# Reading the interface between a minibinder and an HTH-type transcriptional regulator

Our starting design is a 70-residue minibinder whose two helices lie against the helices of its target, an HTH-type transcriptional regulator.

Starting design: SRFGEEMLEKLQEARGYLDEAARRIAEGDADPETIAELLAKAIDLKEEVAEKYKTLSRIYPFLAEVLGRN

Target: MNIQLDQIFNSLADSTRRDILKRLVRKELSVSEVAEPYDMSLAAVSKHLKVLERASLLGRRRDGKKYILSADIEPLKKVDNWIDFYREFWEESFNKLDDYLIELQKEKEKKETKKNESRTS

Predicted structure:
Amino acid sequence: MNIQLDQIFNSLADSTRRDILKRLVRKELSVSEVAEPYDMSLAAVSKHLKVLERASLLGRRRDGKKYILSADIEPLKKVDNWIDFYREFWEESFNKLDDYLIELQKEKEKKETKKNESRTS
Amino acid sequence: SRFGEEMLEKLQEARGYLDEAARRIAEGDADPETIAELLAKAIDLKEEVAEKYKTLSRIYPFLAEVLGRN
């Protein structure tokens, strides 16, 4: 069971959390620095950070009176491998289902036309 | 993972509705409303999978960027 993968998928579903993580991959930041560009309270940002931390995507270290945050990319590599392995399968399955639906709609309409013509003739 | 399992389950269920619709169309004796309901159920499930897939499709390029797979 890959409980960590589910936690990572859920943590990355939010665009704000993806942006936070992207910035932390580039540079270590304090909590206040993370919050700076977002129009939300520090408490709201802290909730996002807790979600990322529970998914094991953050590291933190103390620097004097403040904490410095960093991204932990090792769990991201696991997610990347999983998505890369299954991506073509999902795209193909979705497209095949869509093609099947379109074909059945055409067959339904064709059968209805023939049935109505038989009844009137 | 539960995320992947849910997507697979919904695709399998949608396929089941399409298989039943196909069977009824081929037999020629199902009313159009019954066939339309089966197709609508498959469409609803397809749309649910499509929304989950949109999340994956956003995550994949994000991972490419942060992991340096350019």
């Amino acid at each position: 069971m890959n409980i960590q993968l589910d936690q990572i998928f859920n943590s990355l579903a939010d665009s704000t959390r993806r942006d936070i993580l992207k910035r932390l991959v580039r540079k270590e930041l304090s909590v206040s620095e993370v919050a700076e560009p977002y129009d939300m309270s520090l408490a709201a940002v802290s909730k996002h950070l807790k979600v990322l931390e529970r998914a094991s995507l953050l590291g933190r270290r103390r620097d004097g009176k403040k904490y410095i945050l960093s991204a932990d990319i090792e769990p991201l590599k696991k997610v990347d491998n999983w998505i890369d392995f299954y991506r073509e399968f999902w795209e193909e399955s979705f497209n095949k289902l869509d093609d099947y639906l379109i074909e059945l709609q055409k067959e339904k309409e064709k059968k209805e036309t023939k049935k109505n013509e038989s009844r009137t003739s | 993972s539960r995320f992947g399992e849910e997507m697979l389950e919904k695709l399998q269920e949608a396929r089941g509705y399409l298989d039943e619709a196909a069977r009824r169309i081929a037999e020629g004796d199902a009313d159009p409303e019954t066939i339309a309901e089966l197709l609508a159920k498959a469409i609803d499930l397809k749309e649910e999978v499509a929304e989950k897939y949109k999340t994956l499709s956003r995550i994949y390029p994000f991972l490419a960027e942060v992991l340096g797979r350019n």

Binder helix 1 lays Met7, Leu11 and Leu18 along a hydrophobic strip running from target Trp90 to Leu104. Helix 2 returns along that strip, then sets Phe62 among target Leu12, Arg18, Leu21 and Lys22. Salt bridges join binder Lys46 to target Asp98, and binder Glu65 to target Lys22 and Arg26.

All structures and binding effects here are predicted by computation, not measured in a laboratory. Mutations are always in the binder, and each design is compared with the parent sequence, the best one so far.

## Leu39Asn

Q: In the model, does Leu39Asn tighten or loosen the complex?

A: It loosens the modelled complex, so the parent sequence stays. On helix 2, Leu39 rests against target Leu101 and Leu104, whereas asparagine only grazes Leu104. Binder Ala22, Ile35 and Lys46 also lose packing contacts. A polar amide probably makes a poor partner for these leucines.

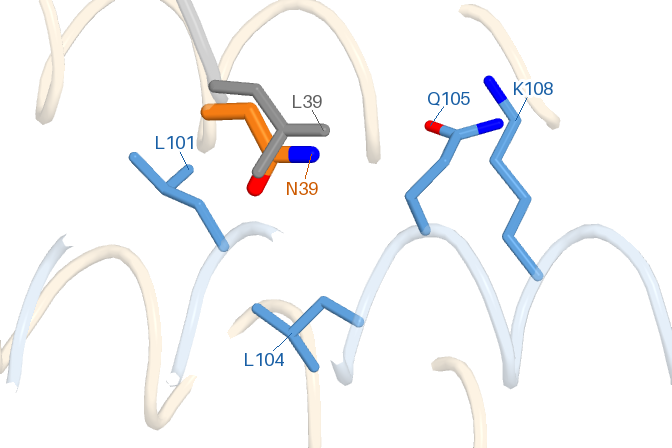
Leu39Asn near target Leu101 and Leu104, with the old side chain gray, the new one orange and target residues blue. The close-ups each come from a single predicted structure, whose polar contacts are dashed; the text counts only contacts that most of the models share.

## Arg24Leu

Q: Can we make Arg24Leu without losing binding?

A: Yes, binding is predicted to improve, and we carry the mutation forward. Neither side chain at this helix 1 position keeps steady contact with the target, so the contacts do not explain the gain.

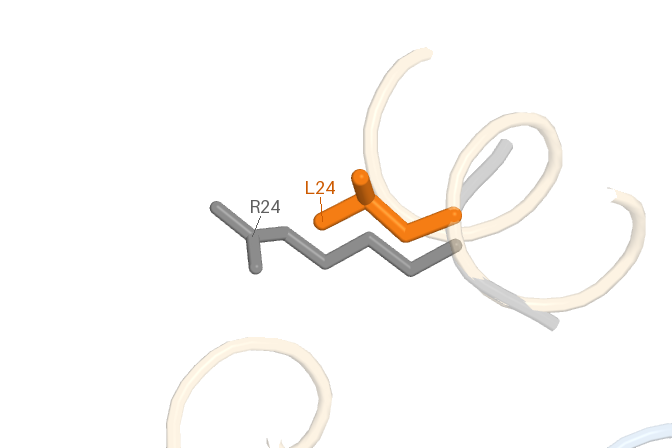
Arg24Leu, with no target residue near enough to be drawn.

## Leu8Ala, Glu27Asp and Lys46Arg

Q: Would you call Leu8Ala, Glu27Asp and Lys46Arg a favourable combination?

A: It is predicted to be favourable, and all three join the parent sequence. On helix 1, Leu8 touches target Phe89, while alanine only brushes Trp90. Position 27 has no lasting target contact either way. On helix 2, Arg46 keeps lysine's salt bridge to target Asp98 and lies against Phe94 and Leu97. Its broad guanidinium group may suit an acid beside an aromatic ring, but we cannot credit any one mutation.

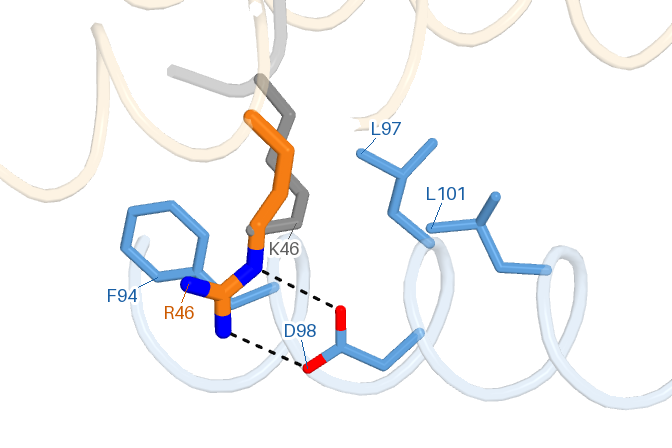
Lys46Arg beside target Phe94, Leu97, Asp98 and Leu101.

## Leu39Ala, Arg46Tyr and Phe62His

Q: Would Leu39Ala, Arg46Tyr and Phe62His compromise the binder's hold?

A: Yes, the predicted hold is far weaker, and we keep none of them. In the parent, Leu39 meets target Leu104, Arg46 pairs with target Asp98, and Phe62 nestles by target Leu12 and Leu21. The variant cannot be placed reliably, so its contacts are unknown. Removing hydrophobic surface and a charge from helix 2 together may be too much.

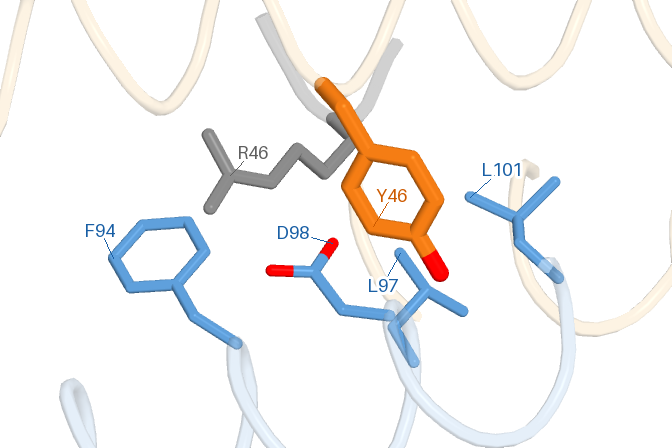
Arg46Tyr near target Phe94 and Asp98, with the variant laid onto the parent's pose.

## Ala21Leu

Q: Is the modelled complex tighter or looser with Ala21Leu?

A: It is much looser in the model, and alanine stays. On helix 1, Ala21 hardly reaches target Leu104. Leucine packs against it, but binder Leu18 loses target Leu101 and Leu104, and binder Arg15 loses target Tyr100. Although other contacts form, the extra bulk seems to displace a better arrangement.

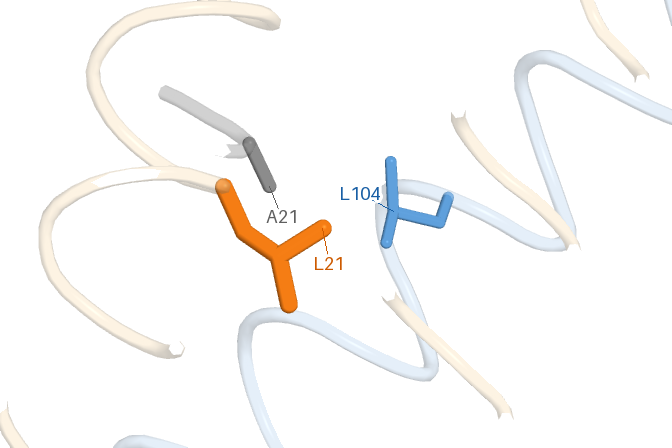
Ala21Leu beside target Leu104, with the parent laid onto the new pose.

## Ala36Glu, Arg46Tyr and Glu65Tyr

Q: Could we order a design with Ala36Glu, Arg46Tyr and Glu65Tyr and expect to keep binding?

A: No, predicted binding drops sharply, so the parent stands. All three sit on helix 2. Unlike alanine, Glu36 reaches the target, pairing with Lys108 but approaching the like-charged Glu112. Tyr46 leans on target Phe94 and Asp98, and Tyr65 touches target Lys22 and hydrogen-bonds to Arg26. Neither tyrosine can preserve the old salt bridges, a plausible cost that this combination does not isolate.

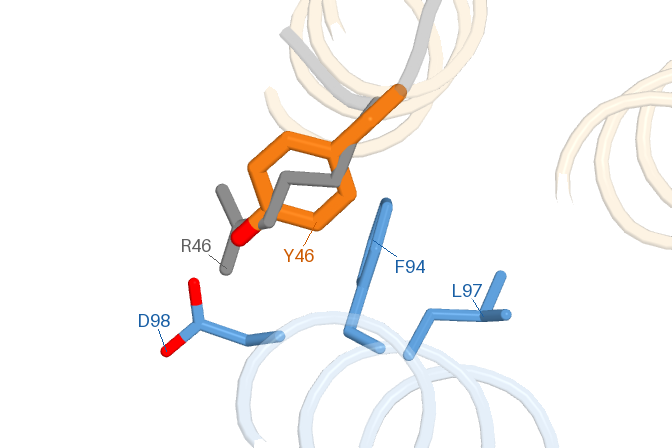
Arg46Tyr beside target Phe94, Leu97 and Asp98.

## Arg58Asp

Q: Is Arg58Asp a favourable mutation for binding?

A: No, the prediction is unfavourable, and we leave it behind. Arg58, on helix 2, has no steady partner on the target, and aspartate only skims target Arg18. Opposite charges might be expected to help, so these contacts leave the loss unexplained.

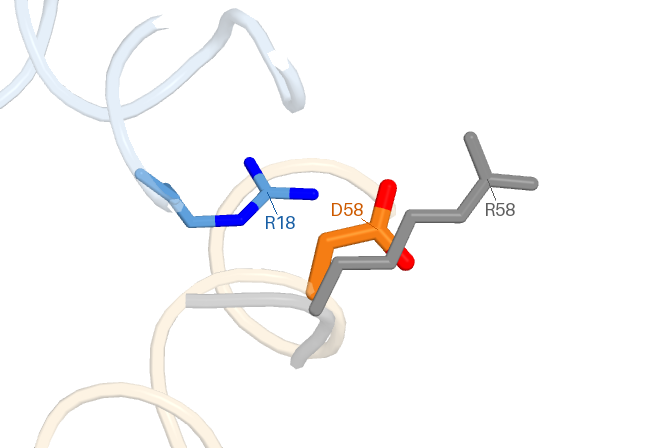
Arg58Asp near target Arg18.

## Ala50Lys

Q: Is Ala50Lys likely to weaken the hold on the target?

A: Yes, the computed hold weakens, so we retain alanine. Both residues touch target Phe94 from helix 2, and the contacts show no clear cause. Perhaps a long, charged side chain is harder to accommodate beside that ring than a methyl group.

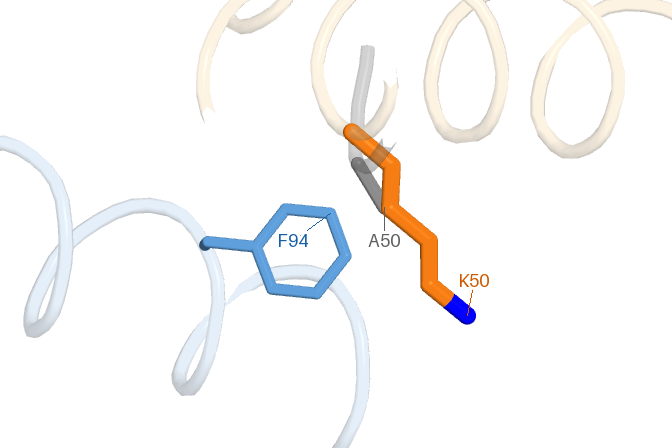
Ala50Lys beside target Phe94.

## Glu65Arg

Q: Does Glu65Arg tighten or loosen the computed complex?

A: It is predicted to loosen it, and glutamate stays. Late in helix 2, Glu65 forms salt bridges with target Lys22 and Arg26. Arginine keeps no stable contact, presumably because it brings a positive charge to an already positive patch.

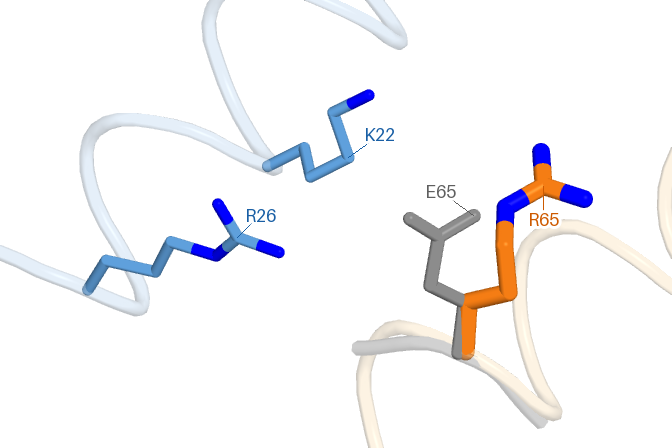
Glu65Arg near target Lys22 and Arg26.

## Tyr60Gln

Q: Can we introduce Tyr60Gln without sacrificing binding?

A: Yes, binding is expected to improve, and this becomes the parent sequence. On helix 2, the parent's tyrosine lies against target Ile83 and Arg87 and hydrogen-bonds to Arg87. Glutamine keeps that bond and the Ile83 contact. Elsewhere, binder Phe3, Leu39 and Ile59 gain packing against target Asp6, Leu101 and Ile83, respectively. The slimmer side chain may let the binder settle more snugly.

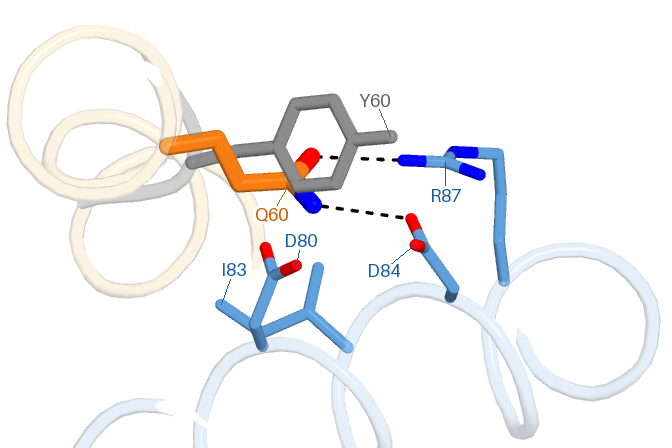
Tyr60Gln among target Asp80, Ile83, Asp84 and Arg87.

## Phe62Lys

Q: Can anyone say whether Phe62Lys favours binding?

A: It is strongly unfavourable in the prediction, so phenylalanine remains. The ring reaches from helix 2 to target Leu12, Arg18 and Leu21. With lysine, the model finds no dependable placement for the binder. We can infer that a positive charge is ill suited to a site lined by leucines and an arginine.

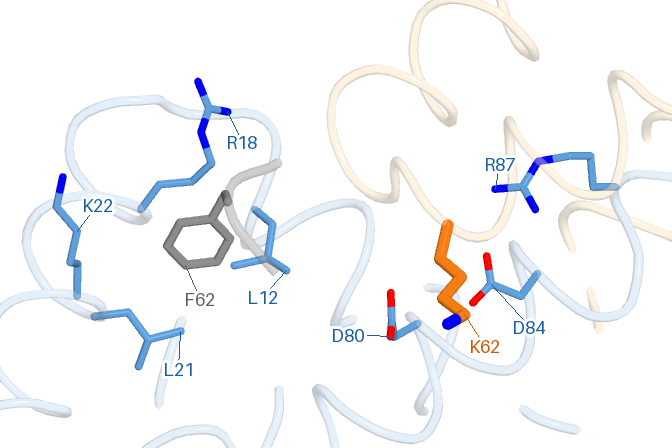
Phe62Lys near target Leu12, Arg18, Leu21 and Lys22, with the variant laid onto the parent's pose.

## Val49Phe, Tyr53Ser and Leu63Phe

Q: Would Val49Phe, Tyr53Ser and Leu63Phe put the binder's grip at risk?

A: Yes, the predicted grip is far weaker, and we discard the set. Along the parent's helix 2, Val49 meets target Phe94, Tyr53 covers target Trp90 and Phe94, and Leu63 touches target Leu76 and Asp80. The variant's position is too uncertain to read contacts from. Crowding by the new rings or loss of the old one could each contribute.

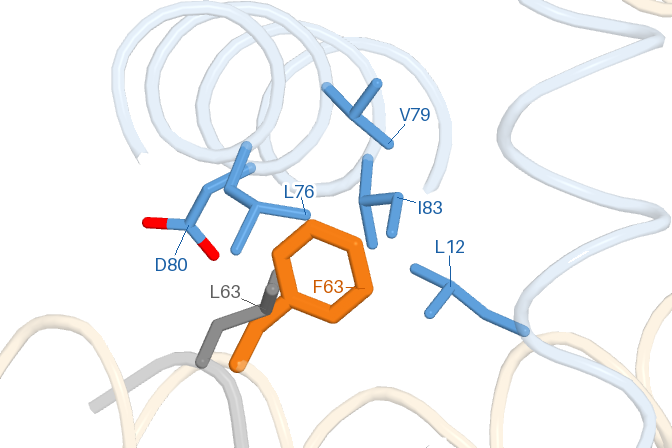
Leu63Phe near target Leu76, Val79, Asp80 and Ile83.

## Gln60His

Q: In the model, does Gln60His make the complex tighter or looser?

A: The modelled complex is looser, so we stay with glutamine. Histidine still touches target Ile83, but its hydrogen bond goes to Asp84 instead of Arg87. Binder Arg69 also gains a salt bridge to target Asp84. Since glutamine outperforms both tyrosine and histidine, a flexible amide may fit here better than a ring.

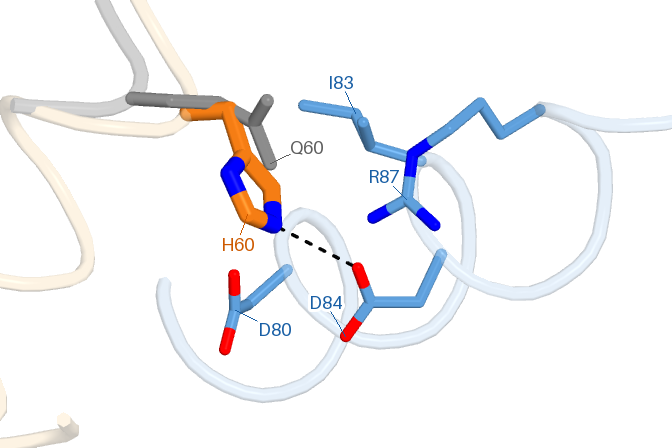
Gln60His among target Asp80, Ile83, Asp84 and Arg87.

## Arg2Glu

Q: Could we order Arg2Glu without worrying about binding?

A: Yes, predicted binding holds about steady, though the parent sequence stays as it is. At the start of helix 1, Arg2 scarcely meets target Asp6. Glutamate makes a backbone hydrogen bond with Asp6 and another hydrogen bond to target Asn10. It also brings negative charge close to Asp6, which may cancel those gains.

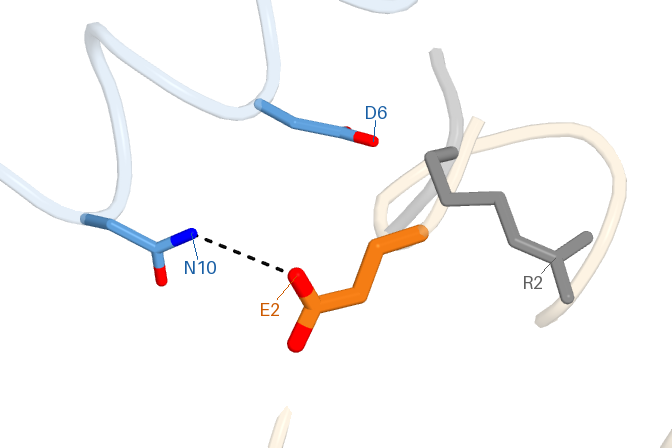
Arg2Glu beside target Asp6 and Asn10.

## Arg15Ile

Q: Would you judge Arg15Ile favourable for binding?

A: It is predicted to be roughly neutral and is not carried forward. Arg15, on helix 1, rests on target Tyr100, while isoleucine only brushes Leu97 and Tyr100. This suggests that the arginine's packing is not essential.

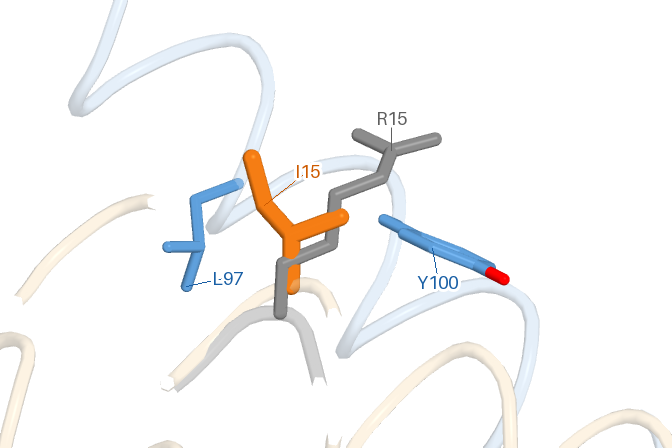
Arg15Ile near target Leu97 and Tyr100.

## Ser1His, Ile25Tyr and Phe62Tyr

Q: Are Ser1His, Ile25Tyr and Phe62Tyr likely to compromise the hold?

A: Yes, severely in the model, and none is kept. At the binder's tip, His1 loses serine's contact with target Leu5. On helix 1, Tyr25 retains target Leu104 and Glu107 but loses Lys108. Tyr62 gains a hydrogen bond to the backbone of target Arg18 while giving up Leu21. Binder Ala22 and Ile59 lose packing too. The lost packing may outweigh the new bond, but we cannot single out a mutation.

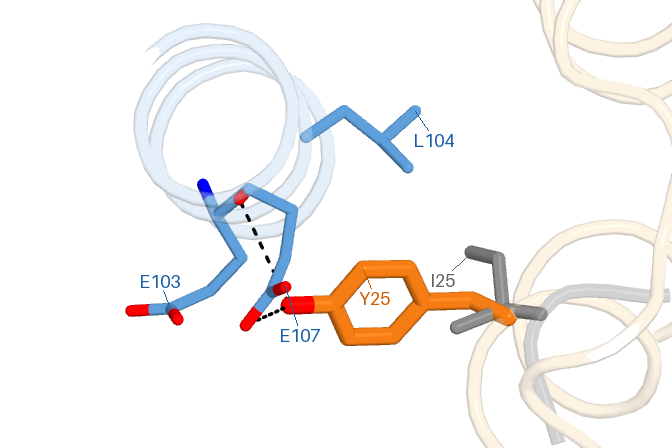
Ile25Tyr near target Glu103, Leu104 and Glu107, with the parent laid onto the new pose.

## Leu11His

Q: Does Leu11His tighten or loosen the modelled complex?

A: The prediction is a looser complex, so leucine stays. From helix 1, Leu11 lies against target Trp90 and Phe94. Histidine keeps Trp90 but trades Phe94 for Ser93 and Leu97, and binder Leu39 loses target Leu101. The polar ring probably matches this hydrophobic strip less well.

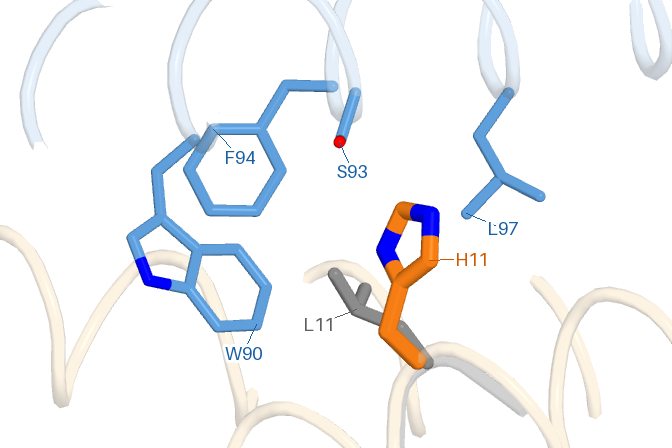
Leu11His among target Trp90, Ser93, Phe94 and Leu97.

## Phe3Tyr, Tyr53Trp and Leu56Trp

Q: Can we make Phe3Tyr, Tyr53Trp and Leu56Trp without giving up binding?

A: Yes, binding is expected to stay about level, and we keep the parent. On helix 1, Tyr3 hydrogen-bonds to target Asp6 but lacks phenylalanine's contact with Phe9. On helix 2, Trp53 adds target Trp82, Ile83 and Arg87 to tyrosine's partners, while Trp56 meets target Phe9 and Trp82 just as leucine does. Binder Ile59 loses target Ile83. Gains and losses may balance, so wider contact need not mean a better design.

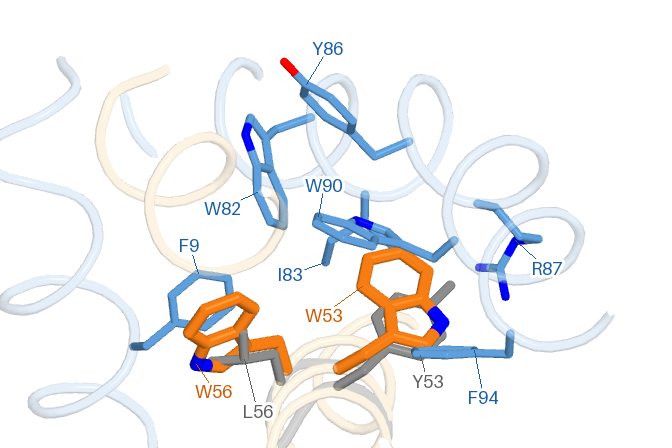
Tyr53Trp and Leu56Trp among target Phe9, Trp82, Ile83, Arg87, Trp90 and Phe94.

## What this target wants from a binder

The best design carries Leu8Ala, Arg24Leu, Glu27Asp, Lys46Arg and Tyr60Gln. It is predicted to bind far better than the starting design, and its interface is modelled with confidence.

Final design: SRFGEEMAEKLQEARGYLDEAARLIADGDADPETIAELLAKAIDLREEVAEKYKTLSRIQPFLAEVLGRN

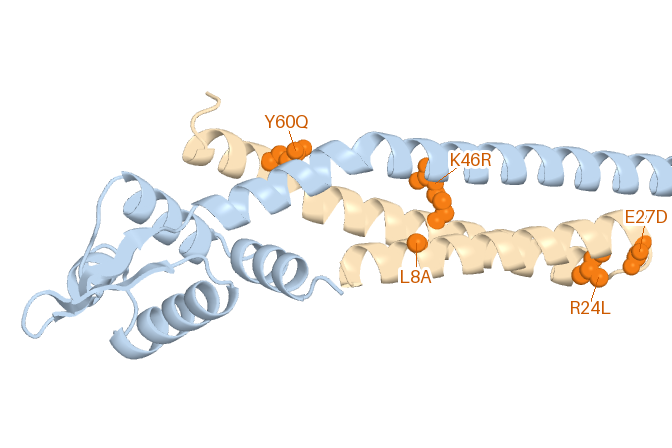
The final complex, with the target pale blue, the binder pale orange and side chains that differ from the start as orange spheres.

The predictions favour nonpolar side chains along the target's strip from Trp90 to Leu104: leucines at binder positions 11 and 39, with small alanines at 21 and 50. They favour phenylalanine at binder position 62, against target Leu12, Arg18 and Leu21. Every design that replaces it fares far worse, although only lysine is tested alone.

Among polar contacts, they favour binder Glu65 opposite target Lys22 and Arg26, and binder Gln60 beside target Ile83 and Arg87. A positive residue at binder position 46, facing target Asp98, also appears useful, though that evidence comes from combined mutations. Leucine is preferred to arginine at binder position 24 without any steady target contact, while positions 2 and 15 tolerate the replacements tried.

The predictions argue against putting polar groups into the hydrophobic patches, enlarging the alanines at 21 and 50, or reversing the charge at 58 or 65. An added contact deserves caution whenever it costs packing or a salt bridge that the binder already has.